Substitutions in a nanobody against an MmcQ/YjbR family protein

The target was an MmcQ/YjbR family DNA-binding protein from Alphaproteobacteria.

Target sequence: MPSTPEEVRRLAGSLPEVTEGAHNGHPDFRILGRIFATLWVEEERLVLRLSHAQQVEWIEAEPNLFEAVDGAWGRRGWTSLTLWEADEDRLAAALLAAWREVAPAAYDQL

Starting nanobody, numbered sequentially along the chain, like the target: QVQLQESGGGLVQAGGSLRLSCVASGRTISRDLMVWFRQAPGKERKFVAAIGTSWISYAESVKGRFTISRDNAKNTVHLQMNSLKPEDTAVYYCHSVSLRTGESYWGKGTQVTVSS

Folding the sequences together gives this model.
């Protein structure tokens, strides 16, 4: 079954220490104030912070599902996921990976 | 009411092995995201391993030493921990997330202590 923006909200909120915020009208998901994902509801896209290694691996394996964000953000590991190409299991894997990528840095804050 | 019960912790010498189990009651976890976290004293809870319906993921620090598995017939998730190190000392928590609803639950934790 294709994933939806509502499923993103539910699954992201189930991860430890996650809060939902917004920037310029788009929902974002944060661990201790650091954004690990942004949700583009109208476009049905989820933008996730991944490691460079995961970004390369996942785009090569599933190019219809993942693509790097344009420009400097993509070079920093920000990766777009097309929601209608993902089931809930794959969505959960992607959200957890992004959470893990950001979590160590978030815990270094006060 | 949903309960997750961890077991299998204890004291072990460095290089040893332990097998943790997380048994669920009150819901079927066969289609849940199941995650092991660990927490050392005074530190935040950290990811160890996860198992979805079709994928497994490990923290880099445990890759090759720990194996997560699921026994759906017994409504149980396991964490086999080999080549244990003193830095693996922590309380280990089981966490379940319904992929359908996002409902999630935590176990009470089991202590693992690795002595040198």
């Amino acid at each position: 079954m294709p994933s939806t923006p509502e499923e993103v909200r539910r699954l992201a909120g189930s991860l430890p220490e996650v809060t939902e915020g917004a920037h310029n009208g788009h929902p974002d998901f944060r661990i201790l104030g650091r954004i690990f994902a942004t949700l583009w509801v109208e476009e049905e896209r989820l933008v996730l912070r991944l490691s460079h290694a995961q970004q390369v691996e996942w785009i090569e394996a599933e190019p219809n599902l993942f693509e790097a964000v344009d420009g400097a953000w993509g070079r920093r590991g920000w990766t777009s996921l097309t929601l209608w190409e993902a089931d809930e299991d794959r969505l959960a894997a992607a959200l957890l990976a992004a959470w893990r990528e950001v979590a160590p840095a978030a815990y270094d804050q006060l | 009411q949903v309960q997750l019960q961890e077991s299998g912790g204890g004291l072990v010498q460095a290089g040893g092995s332990l097998r943790l189990s997380c048994v669920a009651s009150g819901r079927t976890i066969s289609r849940d995201l199941m995650v092991w976290f660990r927490q050392a004293p005074g530190k935040e809870r950290k990811f160890v391993a996860a198992i979805g319906t079709s994928w497994i993921s490990y923290a880099e620090s445990v890759k090759g030493r720990f194996t997560i598995s699921r026994d759906n017939a017994k409504n149980t998730v396991h964490l086999q921990m080999n080549s244990l190190k003193p830095e693996d000392t922590a309380v280990y928590y089981c966490h379940s997330v319904s992929l359908r609803t996002g409902e999630s639950y935590w176990g009470k934790g089991t202590q693992v202590t690795v002595s040198s």

All structures and binding outcomes here were predicted by computation, and none was measured.

1. We began with Leu33→Phe + Arg100→Lys. In the starting nanobody, our first parent, Leu33 of CDR1 grazed the target's Ala92, and Arg100 of CDR3 just reached the target's Arg10. This design scored far below the parent. Phe33 lay against the target's Ala92 and Leu96, Lys100 brushed its Arg10 and Glu88, and the binder's Trp55 gained packing against the target's Asp89. Those added contacts did not explain the decline, and we could not assign it to either substitution.

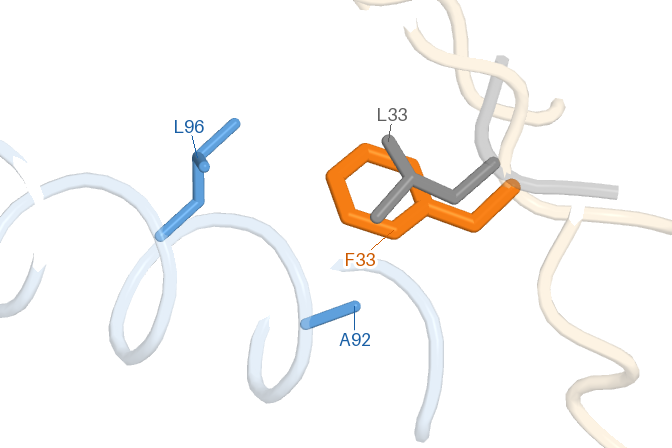
Binder Leu33→Phe beside target Ala92 and Leu96, with the old side chain in gray, the new one in orange and the target's residues in blue. These views use one predicted model apiece and draw its polar contacts as dashes; the text goes by what most predictions agree on, which may be fewer bonds.

2. Next came Arg100→Asp alone, reversing the charge of the CDR3 residue that had lightly touched the target's Arg10. Predicted affinity fell steeply, and the calculation no longer placed the nanobody reliably. The target's acidic Glu88 lay nearby, so a carboxylate here may have met repulsion where the positive arginine had been comfortable.

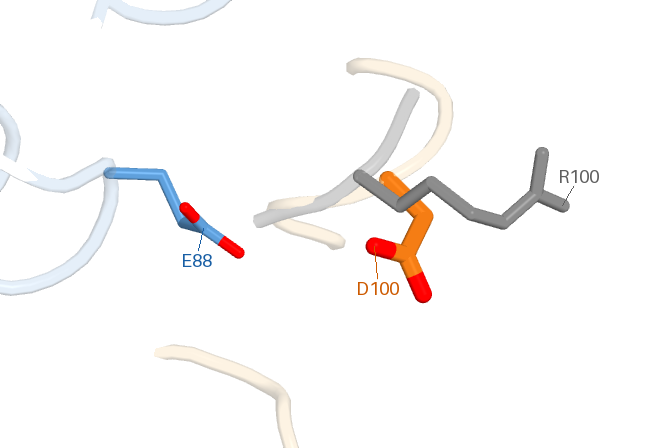
Binder Arg100→Asp near target Glu88, with the variant laid onto the parent's pose.

3. Arg100→Val + Thr101→Glu changed neighboring CDR3 residues, both at the fringe of the target's Arg10. The calculation strongly disfavored the pair and gave no trustworthy complex. Like the previous design, this one removed a positive charge from the loop and added a negative one. That suggested a preference for a basic loop, although valine's branched shape could also have mattered.

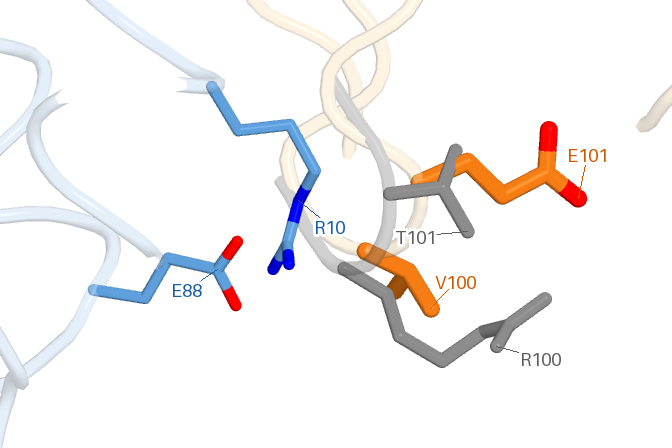
Binder Arg100→Val + Thr101→Glu, shown with target Arg10 and Glu88.

4. In CDR2, Ala50→Leu enlarged a small side chain that had made only marginal contact with the target's Leu96. It was predicted to weaken binding greatly, and the binding mode became uncertain. Leucine against leucine is ordinarily agreeable chemistry, so the likely difficulty was space: a methyl group fitted beside this helix, and a larger group apparently did not.

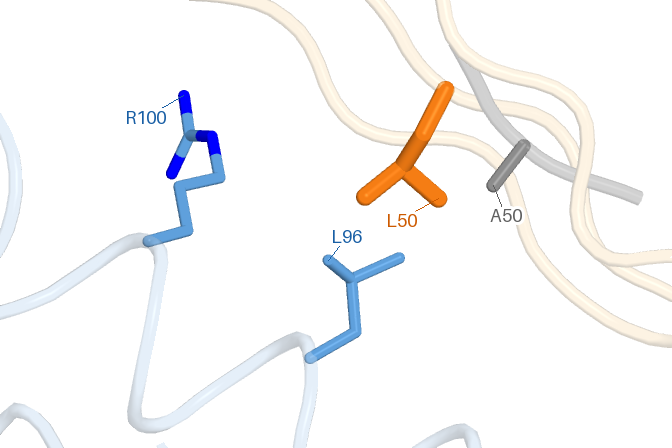
Binder Ala50→Leu, shown with target Leu96 and Arg100.

5. We then came to Ser57→Asp + Val97→Ala. Ser57 in CDR2 had hydrogen-bonded to the target's Arg100, while Val97 in CDR3 had rested against the target's Ser14. The modelled interface improved, and this design became the parent. Asp57 formed a salt bridge with the target's Arg100. Ala97 kept only a light touch on Ser14, and the binder's Leu99 gained packing against the target's Leu11. Pairing arginine with an opposite charge was an attractive explanation, but the smaller residue at 97 might also have let CDR3 settle closer.

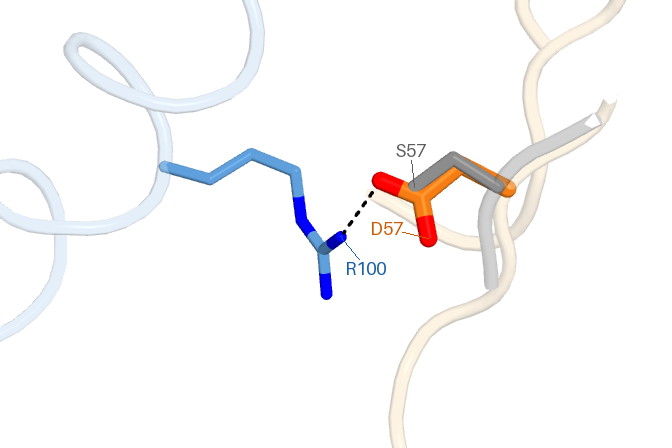
Binder Ser57→Asp beside target Arg100.

6. Gly102→Tyr put an aromatic ring at a CDR3 position that had skimmed the target's Arg10, Leu11 and Ser14. The design scored below the parent. Tyr102 did lie against Arg10, but the backbone hydrogen bond that the binder's Arg100 made to that residue in the parent was lost. Glycine's small size or flexibility had probably helped the loop approach the helix.

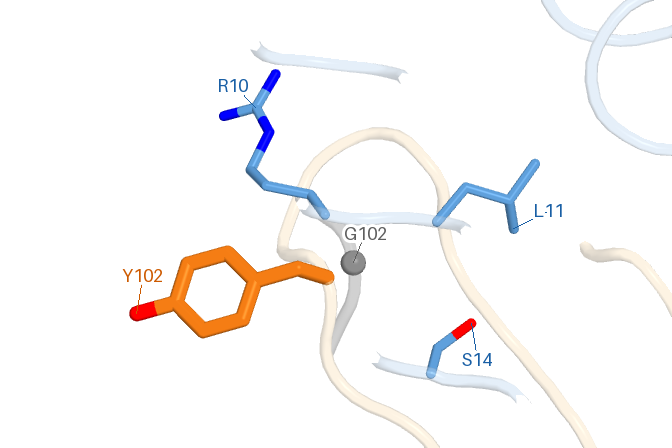
Binder Gly102→Tyr, shown with target Arg10, Leu11 and Ser14.

7. The next design carried Trp55→Val + Ser104→Asn. Trp55 in CDR2 had hydrogen-bonded to the target's Asp89, including its backbone, while covering Ala92, Ala93 and Leu96. Ser104 in CDR3 had sat against the target's Ser14. Predicted affinity dropped sharply, with no dependable placement of the binder. Valine offers neither the broad face of an indole nor its hydrogen-bond donor, which made the loss of tryptophan the likelier cause, though Asn104 was not tested separately.

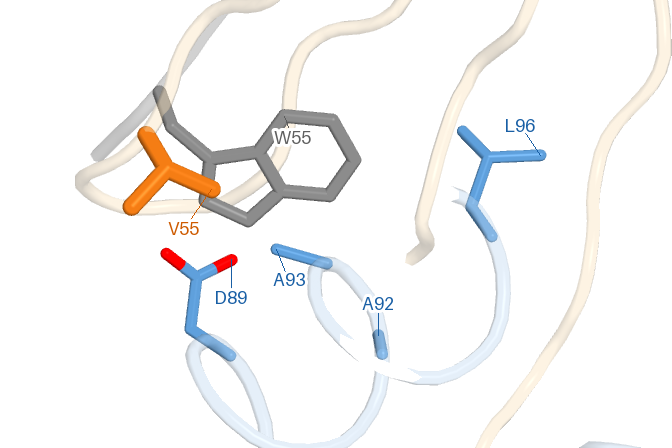
Binder Trp55→Val, shown with target Asp89, Ala92, Ala93 and Leu96.

8. Trp55→Leu + Asp57→Tyr altered the same tryptophan, spanning the target's Asp89 to Leu96, together with the aspartate paired with the target's Arg100. The modelled interface deteriorated severely, leaving no credible arrangement to inspect. Leucine is greasy but cannot hydrogen-bond through its side chain, and tyrosine lacks the charge for a salt bridge. Either loss might have sufficed.

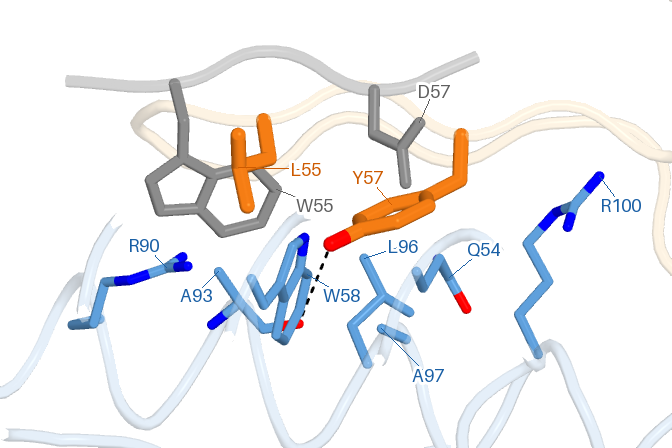
Binder Trp55→Leu + Asp57→Tyr among target residues including Ala93, Leu96 and Arg100.

9. With Gly52→Tyr + His95→Ser, both CDR2 and CDR3 changed. Gly52 had been just within reach of the target's Asp89, and His95 had hydrogen-bonded to the backbone of the target's Ser14. This design fell far below the parent, and its position on the target was unresolved. A tyrosine might have crowded the loop around Asp89, while serine might have been too short to reach Ser14. We could not separate these possibilities.

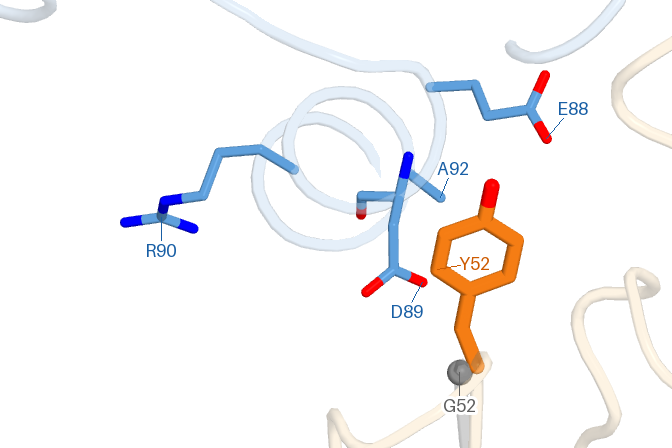
Binder Gly52→Tyr near target Glu88, Asp89, Arg90 and Ala92, with the variant laid onto the parent's pose.

10. Asp57→Asn + Ala97→Val exchanged the salt-bridge partner of the target's Arg100 for a neutral amide and restored valine where alanine had grazed the target's Ser14. The combination was heavily disfavored, and no reliable complex emerged. It differed from the starting nanobody only in having asparagine instead of serine at 57, which directed suspicion there. Losing the charge plausibly hurt, but could not be the whole explanation, since neutral serine had supported a defined interface.

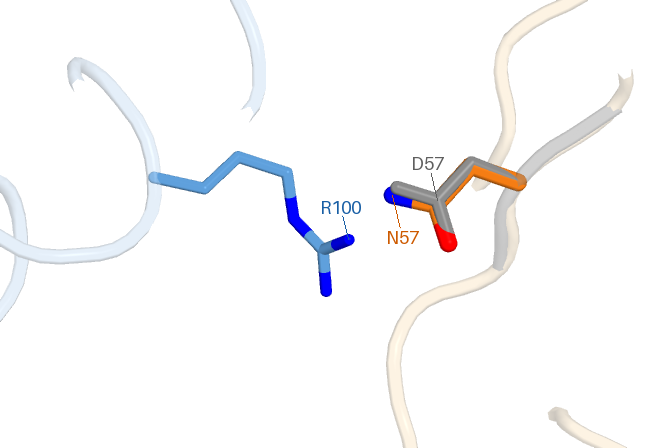
Binder Asp57→Asn near target Arg100, with the variant laid onto the parent's pose.

11. We turned to Leu33→Trp + Ser54→Glu. In this parent, Leu33 lightly touched the target's Leu15 and Leu96, and Ser54 in CDR2 hydrogen-bonded to the target's Asp89 through both backbone and side chain. The pair was predicted to weaken binding substantially. Trp33 pressed against the target's Leu15, Ala92 and Leu96, while Glu54 retained only the backbone bond. Replacing a hydroxyl with a negative charge beside Asp89 was probably costly, and the bulky ring may have added strain.

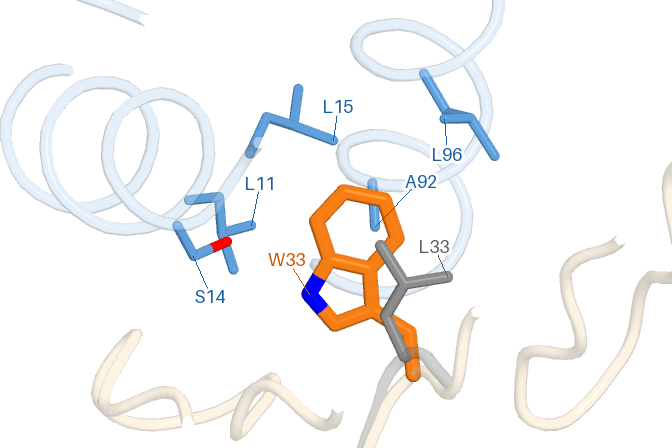
Binder Leu33→Trp, shown with target Leu11, Ser14, Leu15, Ala92 and Leu96.

12. Leu99→Ala + Arg100→Lys reshaped CDR3, where Leu99 had lain against the target's Leu11 and Glu88, and Arg100 had made a backbone hydrogen bond to the target's Arg10. Predicted affinity rose, and both substitutions were carried into the new parent. Ala99 contacted the target's Glu7, Leu11 and Glu88, and both new residues made backbone hydrogen bonds to Arg10 and Glu88. Lys100 lay along Glu7 and Glu88, forming a salt bridge with Glu7. Elsewhere, the binder's Leu33 and Glu44 gained packing against the target's Ala92 and Leu110, respectively. Trimming the leucine may have let the loop draw nearer, though this design could not apportion the credit.

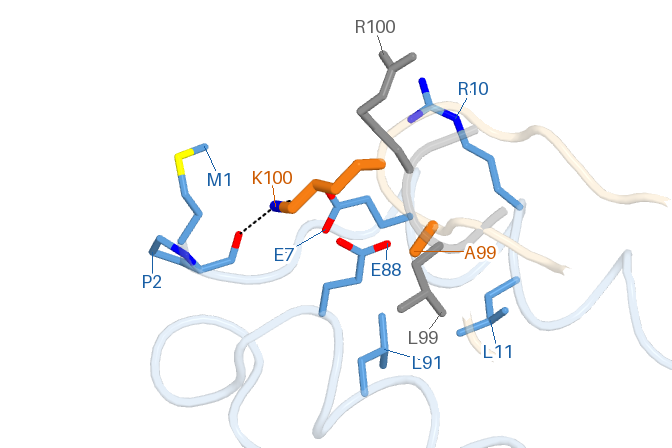
Binder Leu99→Ala + Arg100→Lys among target residues including Glu7, Arg10, Leu11 and Glu88.

13. In Leu33→Phe + Tyr58→Val, the leucine had been resting on the target's Ala92, and the CDR2 tyrosine had made a backbone hydrogen bond to the target's Arg100. The modelled interface deteriorated. Phe33 reached the target's Leu11 and Leu15 as well as Ala92, but Val58 lost the hydrogen bond and only brushed the arginine. A side-chain change can shift the backbone, and that may have happened here, although the phenylalanine was also a suspect.

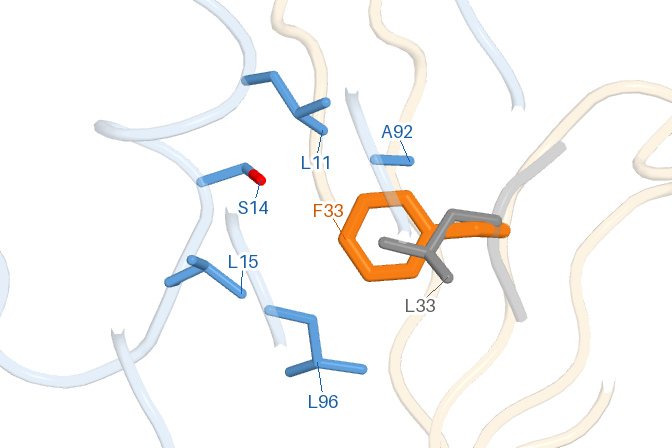
Binder Leu33→Phe, shown with target Leu11, Ser14, Leu15, Ala92 and Leu96.

14. Thr53→Ile replaced a CDR2 residue whose backbone and side chain had both hydrogen-bonded to the target's Asp89. The calculation favored this design, which became the parent. Ile53 kept the backbone bond and nestled against the target's Glu88 and Asp89, while the binder's Ala99 lost its packing with Glu88. Even acidic residues have nonpolar carbons in their side chains, and covering these apparently outweighed the lost hydroxyl bond. Isoleucine also preserves threonine's branching, which may have helped the loop keep its shape.

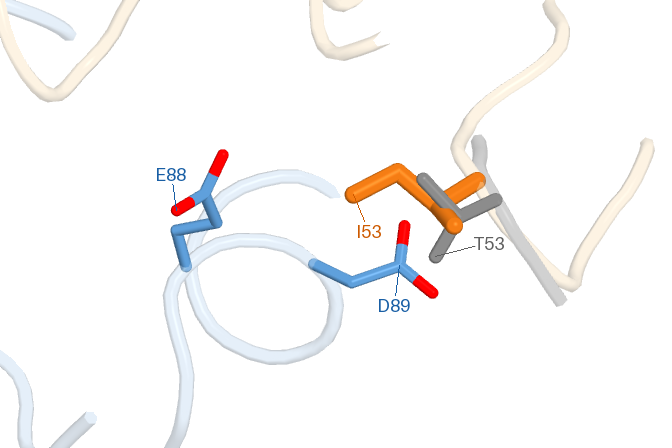
Binder Thr53→Ile beside target Glu88 and Asp89.

15. Lys100→Arg restored the original residue where lysine had contacted the target's Glu7 and Glu88, salt-bridged Glu7 and made a backbone hydrogen bond to Arg10. Predicted affinity was essentially unchanged, and the parent kept its lysine. Arg100 retained only the backbone bond, and the binder's Phe47 lost its packing against the target's Leu96. The Glu7 salt bridge thus seemed dispensable, with either basic residue serving. By inference, Leu99→Ala had probably supplied more of the gain in design 12.

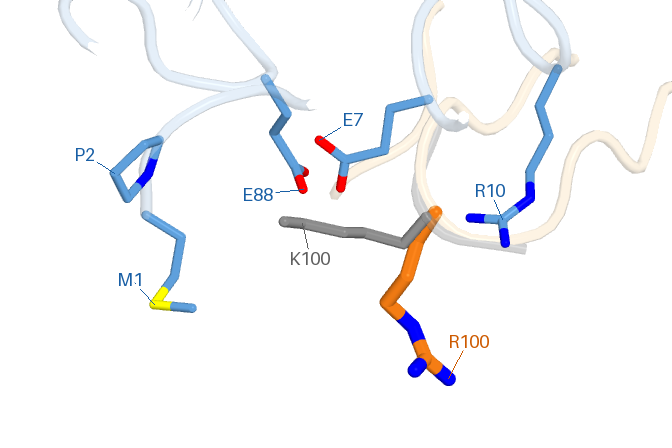
Binder Lys100→Arg, shown with target residues including Glu7, Arg10 and Glu88.

16. Leu33→Phe was then made alone, replacing the leucine that sat against the target's Ala92. It scored below the parent. Phe33 again contacted the target's Leu11, Leu15 and Ala92, but the binder's Ile53 lost its packing against the target's Glu88. Here the cost belonged to phenylalanine itself. Every design with an aromatic at 33 had been disfavored, suggesting that a ring gained local contacts at the expense of the surrounding fit.

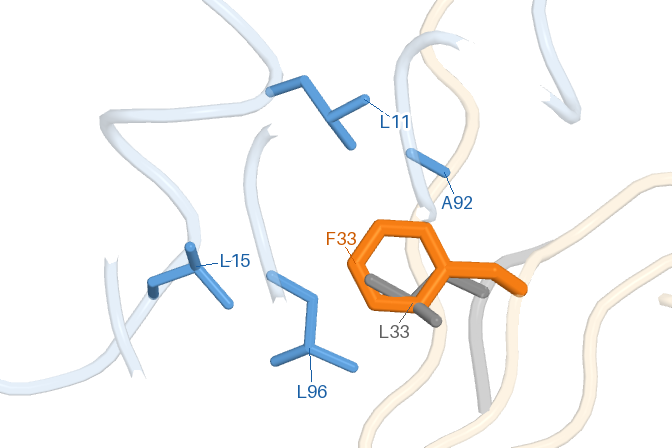
Binder Leu33→Phe, shown with target Leu11, Leu15, Ala92 and Leu96.

The best overall was design 14, carrying Thr53→Ile + Ser57→Asp + Val97→Ala + Leu99→Ala + Arg100→Lys. It scored far above the starting nanobody, and its interface was predicted with confidence.

Its sequence: QVQLQESGGGLVQAGGSLRLSCVASGRTISRDLMVWFRQAPGKERKFVAAIGISWIDYAESVKGRFTISRDNAKNTVHLQMNSLKPEDTAVYYCHSASAKTGESYWGKGTQVTVSS

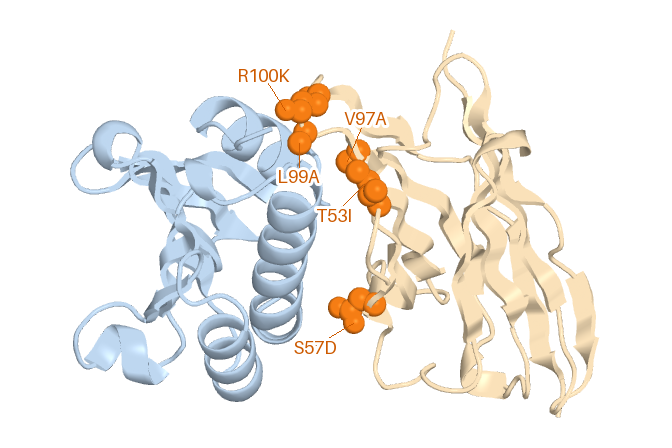
The final complex, with the target in pale blue, the binder in pale orange and the side chains that differ from the start as orange spheres.

So what did this target want? Along its helix from Glu88 to Arg100, the predictions favored a CDR2 with isoleucine at 53 against Glu88 and Asp89, a small hydrogen-bonding serine at 54, and tryptophan at 55 to bond with Asp89 and cover Ala92, Ala93 and Leu96. Aspartate at 57 and the backbone of Tyr58 engaged the target's Arg100. Near the target's Glu7 to Ser14, the favored CDR3 had alanines at 97 and 99, a basic residue at 100, glycine at 102, and His95 bonding to the backbone of Ser14. Several of these preferences rested on paired substitutions.

Other contacts in the final model were never varied. The binder's Arg31 formed a salt bridge with the target's Glu88. From the framework, Phe37 met the target's Pro16 and Trp99, Phe47 its Leu96 and Arg100, Trp106 its Pro16, and Glu44 its Tyr107.

The predictions argued against aromatics at binder positions 33 and 102, extra bulk at 50 and possibly 52, and acidic side chains at 100 and probably 54, near the target's Glu88 and Asp89. They favored side chains that fitted the available space and preserved backbone hydrogen bonds, even when a larger one would have touched more of the target.